Fitting a two-helix minibinder to an I42 family protease inhibitor

A phenylalanine sits in a loop of the target, an I42 family protease inhibitor protein from Anaerolineae, just after an arginine and a proline. Its ring marks one end of the site where a 63-residue minibinder was modeled. All structures here were computed, and the effect of each substitution was inferred from those predictions rather than measured.

The target sequence: MKRTGLLFCLLLALAAVGCQSKAGQTILTEENNGQTITVAAGSEIVIKLEGNITTGYSWSVQDLDAQYLQQQGEEEYKSESDLIGAGGVSTFTFKAMQSGQTTLKMIYSRPFEKNTPPEKVFEISVDIQ

The starting binder: QDEDEKEEMMKQIRRYIRLLARKLEKRAKSAGSEEERLKTIIEFLEFLERFFEELIRALEKDQ

Folding the sequences together gives this model.
Amino acid sequence: MKRTGLLFCLLLALAAVGCQSKAGQTILTEENNGQTITVAAGSEIVIKLEGNITTGYSWSVQDLDAQYLQQQGEEEYKSESDLIGAGGVSTFTFKAMQSGQTTLKMIYSRPFEKNTPPEKVFEISVDIQ
Amino acid sequence: QDEDEKEEMMKQIRRYIRLLARKLEKRAKSAGSEEERLKTIIEFLEFLERFFEELIRALEKDQ
Repeated sequence: MKRTGLLFCLLLALAAVGCQSKAGQTILTEENNGQTITVAAGSEIVIKLEGNITTGYSWSVQDLDAQYLQQQGEEEYKSESDLIGAGGVSTFTFKAMQSGQTTLKMIYSRPFEKNTPPEKVFEISVDIQ
Repeated sequence: QDEDEKEEMMKQIRRYIRLLARKLEKRAKSAGSEEERLKTIIEFLEFLERFFEELIRALEKDQ
């Protein structure tokens, strides 16, 4: 009994499932800062950024063109430990609404520091196909 | 214009306070003793105190 044919059929089925899955997710971190990201219309972009909300700082969206990208739900923050002063990861989810090009800019700042440069910037170009 | 900027700042402050409150709630639920729960609350209040001190300082600069 040859298992090679069964494995080949399973690989084909996995490829078909992958092609038929609803819009995928593209997961980004600070390593993608400054890049151009290509995604399909209808897909999600998940951005995970390190920070520490006990310091007064948090990540927030500065520039977003809602014609092309729409935030899904509220941001999530997960602490890296149970220590009260611990930092963590902020997670933002966006849906790519239609084909085109846009930019997304996020800043790490305190909400009352309007005329001070942000502590960190995350900015990408998004090419939606 | 000034009114729009103040409203945006207040929205961002409310958003930030909600994030902190969720963190406090999770820590308080996971506390193994009343002493740990009280320590968590006190440290959270200290974070808020520092945040509001900086906020007041920023508002006084803008006059």

That phenylalanine, target F112, began surrounded by binder M9, F51, E54, L55 and A58. The binder's first helix ran past target P111, S58, E75 and I53, while its second reached from F112 to I84 in another loop. Each round tested a substitution on the best design so far, the baseline.

Round 1 tried E43→S in the binder's second helix, where the glutamate rested against target I84. Modeling suggested that the binder gained a great deal of affinity, and S43 joined the baseline. The serine still touched I84, while binder R18 picked up a salt bridge to target E74 and binder K23 reached target Y77 and the backbone of A86. A small, uncharged residue may sit more comfortably beside the greasy isoleucine, letting the helices settle differently.

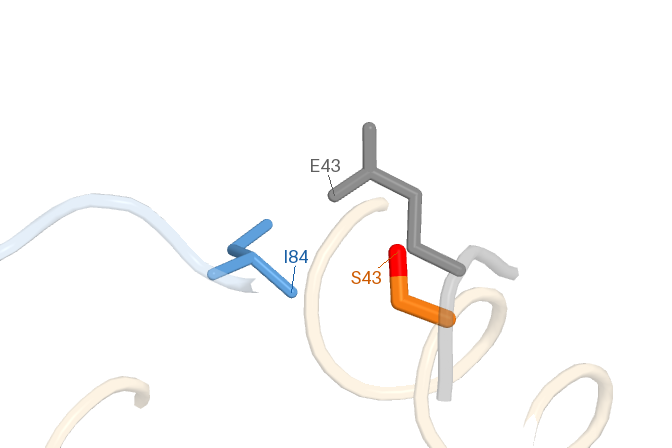
Binder E43→S beside target I84, with the old side chain in gray, the new one in orange and target residues in blue. Dashes in these pictures mark polar contacts in a single prediction; the text follows the consensus of the predictions, so the two can differ.

Round 2 made the substitution E54→I, also in the second helix. The glutamate lay against target R110 and F112 and formed a salt bridge with the arginine. Predicted affinity fell sharply, and E54 stayed. The model could not place this binder reliably, so there were no new contacts to read, though losing the charge that complemented R110 is a plausible cause.

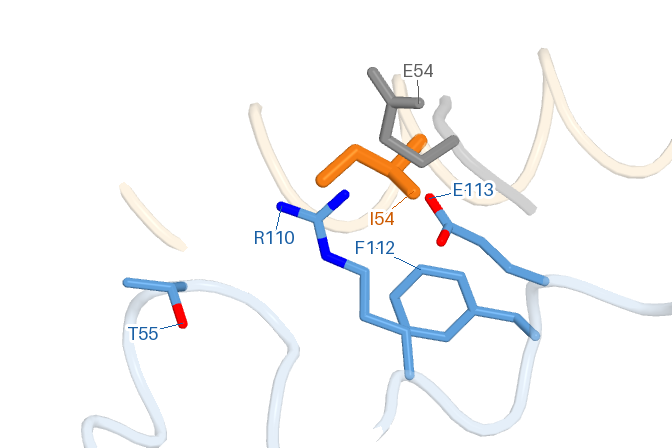
Binder E54→I with target T55, R110, F112 and E113.

Round 3 tested R27→L in the first helix, where the arginine hydrogen-bonded to the backbone of target D82 and leaned on I84. The resulting binder was expected to stick far less well than the baseline and was set aside. Leucine touched both D82 and I84, but its side chain cannot form a hydrogen bond. The loop's exposed backbone probably favors a polar partner.

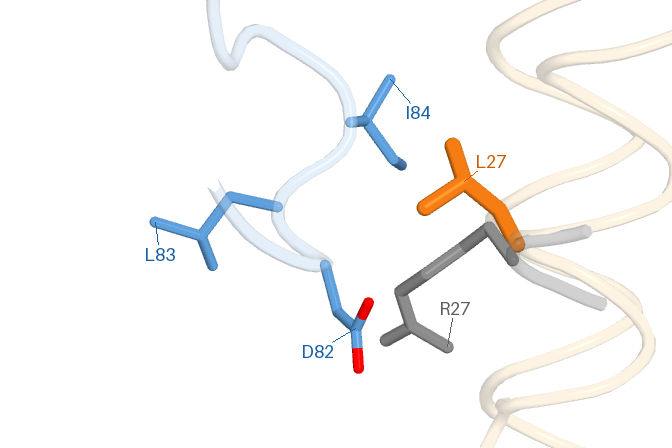
Binder R27→L with target D82, L83 and I84.

Round 4 tried E54→K, replacing the glutamate that paired with target R110 and touched F112. This was predicted to be highly detrimental to binding, and the baseline stood. Again, no trustworthy arrangement of the complex emerged. Lysine would put a positive charge beside R110, which could add repulsion to the loss of the glutamate.

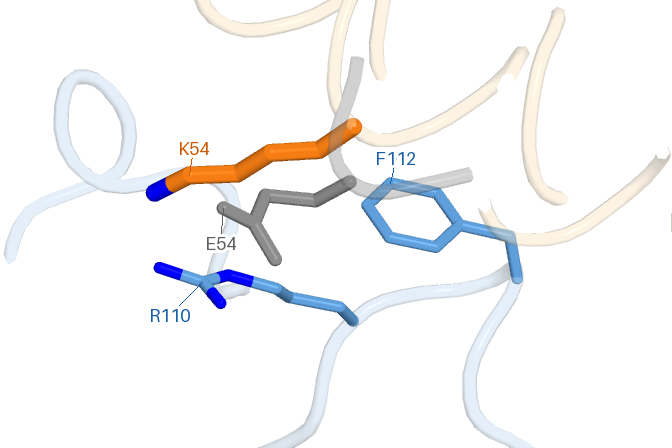
Binder E54→K with target R110 and F112.

Round 5 introduced L55→V at a second-helix position that packed against target F112. In the model the binder lost much of its affinity, so L55 was retained. Valine still reached the ring, but neighboring binder E54 lost both its packing and its salt bridge with target R110. Shorter than leucine and less at home in a helix, valine may have disturbed the fit around this whole loop.

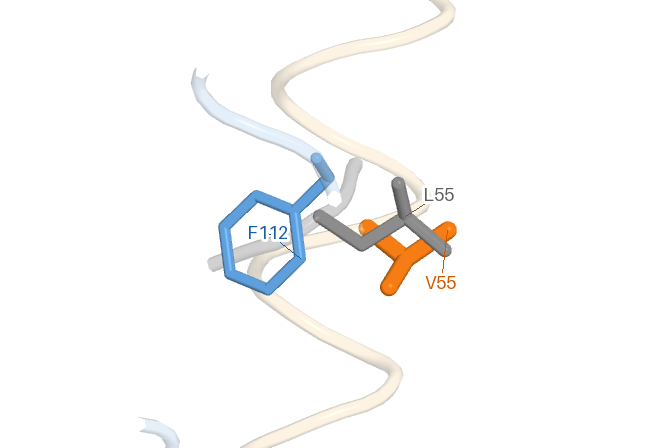
Binder L55→V beside target F112.

Round 6 made the substitution K23→Q in the first helix. The lysine touched target I53, T54 and Y77, and hydrogen-bonded to S79 and the backbone of A86. Affinity was predicted to increase, and Q23 was carried forward alongside S43. Glutamine gave up T54 and A86 but kept I53, Y77 and the bond to S79, while binder L19 gained contact with target I53 and binder R22 packed against target E74. A neutral amide may suit this partly hydrophobic spot because it can hydrogen-bond without burying a charge.

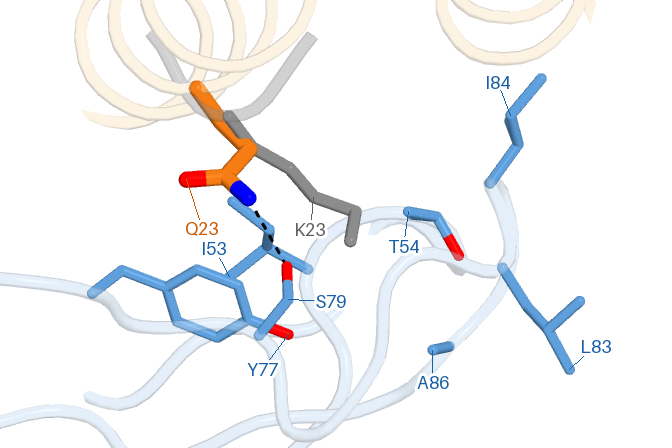
Binder K23→Q with target I53, T54, Y77, S79, L83, I84 and A86.

Round 7 tested D62→Q near the binder's C-terminus, where the aspartate only grazed target K114. The variant was expected to stick about as well as the baseline and was not adopted. Glutamine was just as marginal a contact, suggesting that the charge at this edge mattered little.

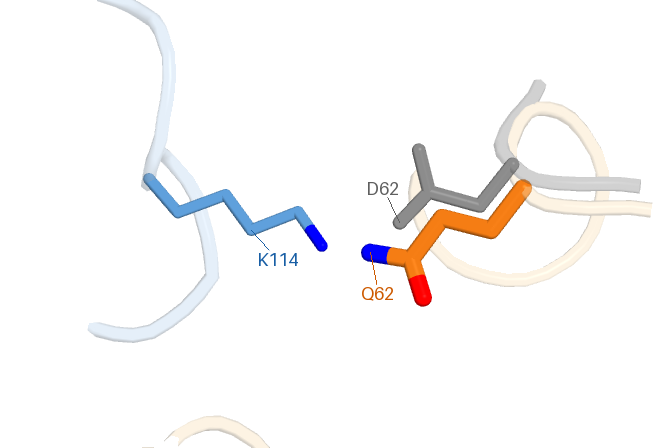
Binder D62→Q near target K114.

Round 8 tried E5→I near the start of the first helix. The glutamate had formed a salt bridge with target K114 in the starting design, but by now hardly reached it. The substitution was predicted to be detrimental to binding, so E5 remained. Isoleucine also just brushed K114, and binder F44 lost contact with target I84. The contacts offered no clear explanation, although a hydrophobic residue may be poorly suited to this fringe position.

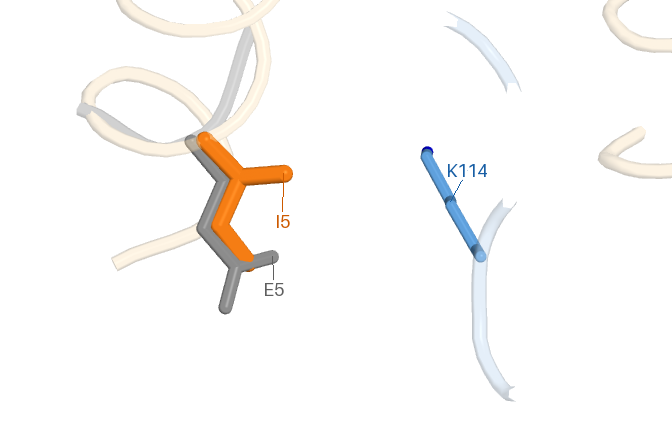
Binder E5→I near target K114.

Round 9 introduced F51→Y in the second helix, where the ring packed against target P111 and F112. Modeling pointed to a large loss of affinity, and the baseline was unchanged. Tyrosine kept F112 but exchanged P111 for G56, and binder R15 lost its hydrogen bond to target S58. The added hydroxyl may have been too bulky or too polar for this space, moving the ring off the proline.

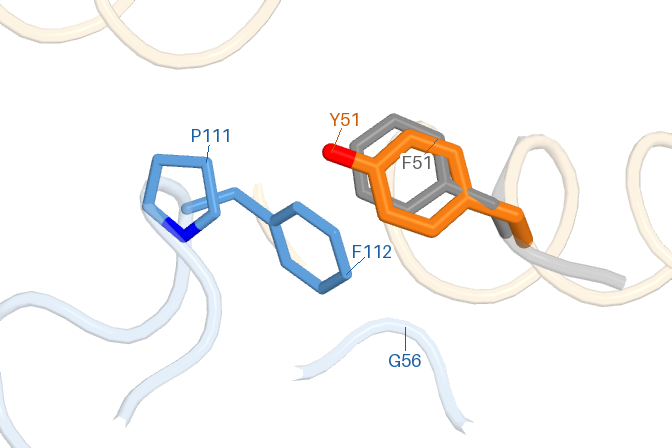
Binder F51→Y with target G56, P111 and F112.

Round 10 made the substitution Q12→E in the first helix, at a residue lying against target P111. Predicted affinity stayed about level, and Q12 was kept. Glutamate touched the proline too. The two side chains have nearly the same shape, which probably counted for more here than charge.

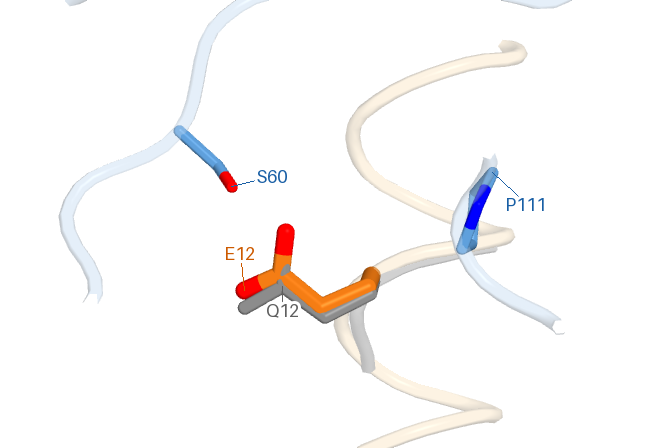
Binder Q12→E with target S60 and P111.

Round 11 tested L19→V in the middle of the first helix, where leucine packed against target I53 and E75. This binder was expected to hold the target much more weakly than the baseline and was dropped. Valine kept both partners and added Y77, while binder E54 slipped off target R110. The local contacts did not explain the loss, but a shorter, branched side chain may have changed how the binder sat.

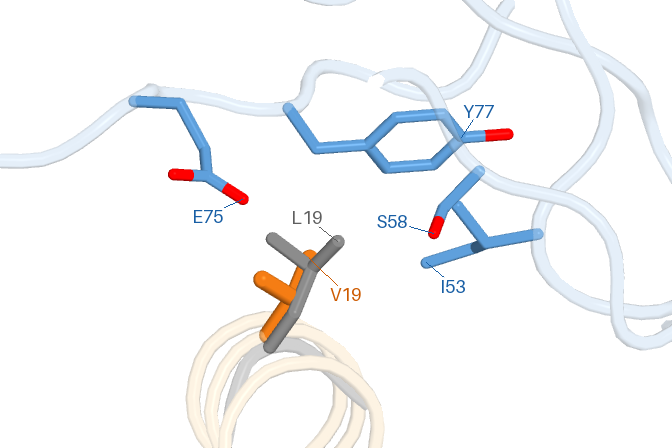
Binder L19→V with target I53, S58, E75 and Y77.

Round 12 revisited E54→I, now with Q23 in place. In this baseline the glutamate packed against target R110 and F112 without a salt bridge. The substitution was again predicted to be very harmful to binding and was not kept. This time the complex could be read: isoleucine touched F112 but not R110, and binder F51 came away from target P111. Glutamate's reach and opposite charge may help hold it alongside the arginine even without a close ion pair.

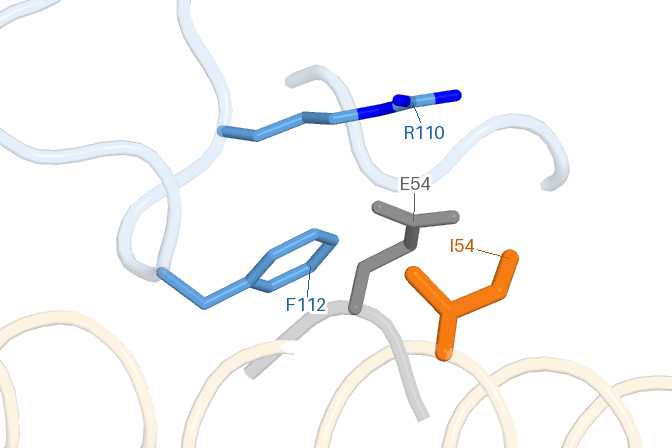
Binder E54→I with target R110 and F112.

Round 13 tried R22→H in the first helix. The arginine packed against target E74, formed a salt bridge with it and hydrogen-bonded to the backbone of E75. The modeled binder lost affinity by a wide margin, so R22 stayed. Histidine made only a glancing contact with E74. Being shorter and mostly uncharged at neutral pH, it was probably a poor match for this acidic patch.

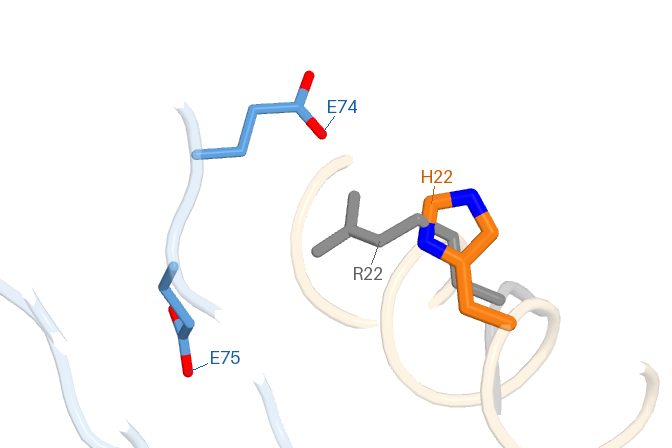
Binder R22→H with target E74 and E75.

Round 14 introduced R27→Q. In this baseline the arginine rested on target D82 and hydrogen-bonded to the backbones of D82 and L83. Affinity was predicted to stay roughly where it was, and the baseline kept R27. Glutamine preserved the bond to D82, and binder F47 gained contact with target G85. Together with the leucine result on the earlier baseline, this suggested that the position needed a hydrogen-bond donor more than a positive charge.

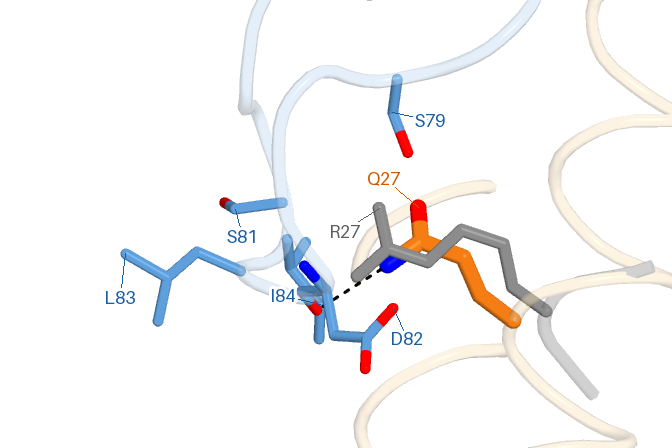
Binder R27→Q with target S79, S81, D82, L83 and I84.

Round 15 made the substitution F47→E in the second helix, where the ring lay against target T54 and I84. The variant was expected to stick far worse than the baseline and was discarded. Glutamate kept T54 but lost I84, as did binder F44. Replacing a broad nonpolar surface with a charge likely left the isoleucine poorly covered.

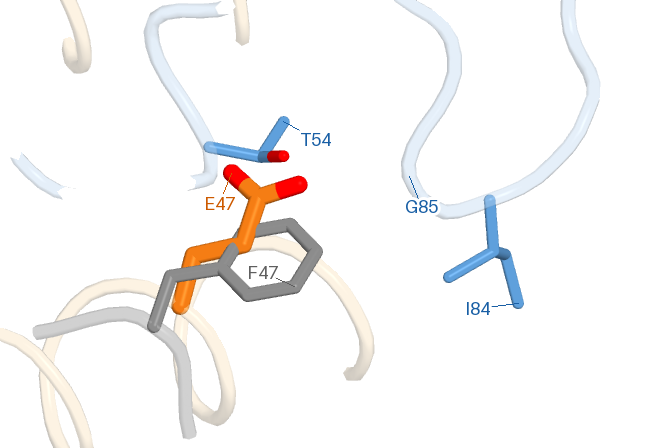
Binder F47→E with target T54, I84 and G85.

Round 16 tested F51→H, replacing the ring that packed against target P111 and F112. This was predicted to be strongly detrimental to binding, and F51 remained. Histidine held on to F112 alone, while binder E54 left target R110 and came close to the like-charged target E113. Histidine is smaller than phenylalanine and tyrosine is larger, yet both lost P111, suggesting that this spot favors a nonpolar ring of just the right size.

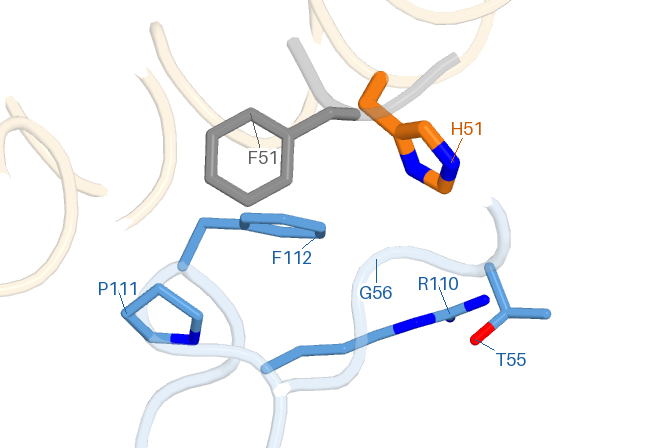
Binder F51→H with target T55, G56, R110, P111 and F112.

The best design overall was the one from round 6, carrying E43→S and K23→Q. Its interface was modeled with confidence, and it was predicted to bind far better than the starting design.

The final binder: QDEDEKEEMMKQIRRYIRLLARQLEKRAKSAGSEEERLKTIISFLEFLERFFEELIRALEKDQ

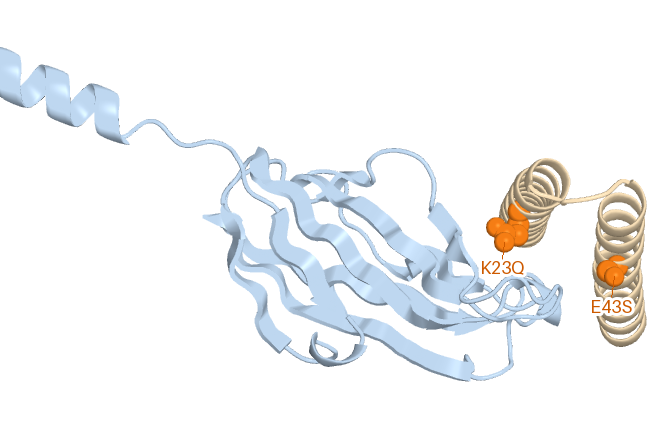
The final complex, with the target in pale blue, the binder in pale orange and the side chains that differ from the start as orange spheres.

The predictions favored a binder that surrounded target P111 and F112 with nonpolar side chains, especially phenylalanine at binder position 51 and leucine at 55, with glutamate at 54 facing target R110. At the other end, target I84 was best served by phenylalanine at binder position 47 and a small, neutral serine at 43.

Along the binder's first helix, the models favored leucine at 19 against target I53, arginine at 22 for target E74 and E75, glutamine at 23 for target S79, and a donor such as arginine or glutamine at 27 for the backbone of target D82. Binder R15 and Y16 also hydrogen-bonded to the target in the final model, but were never varied. Binder positions 12 and 62 tolerated the polar swaps tried.

The changes to avoid, by these predictions, were valine in place of leucine at binder position 19 or 55, a more polar ring at 51, histidine at 22, a negative charge at 43 or 47, a positive one at 54, and hydrophobic replacements at 5, 27 or 54.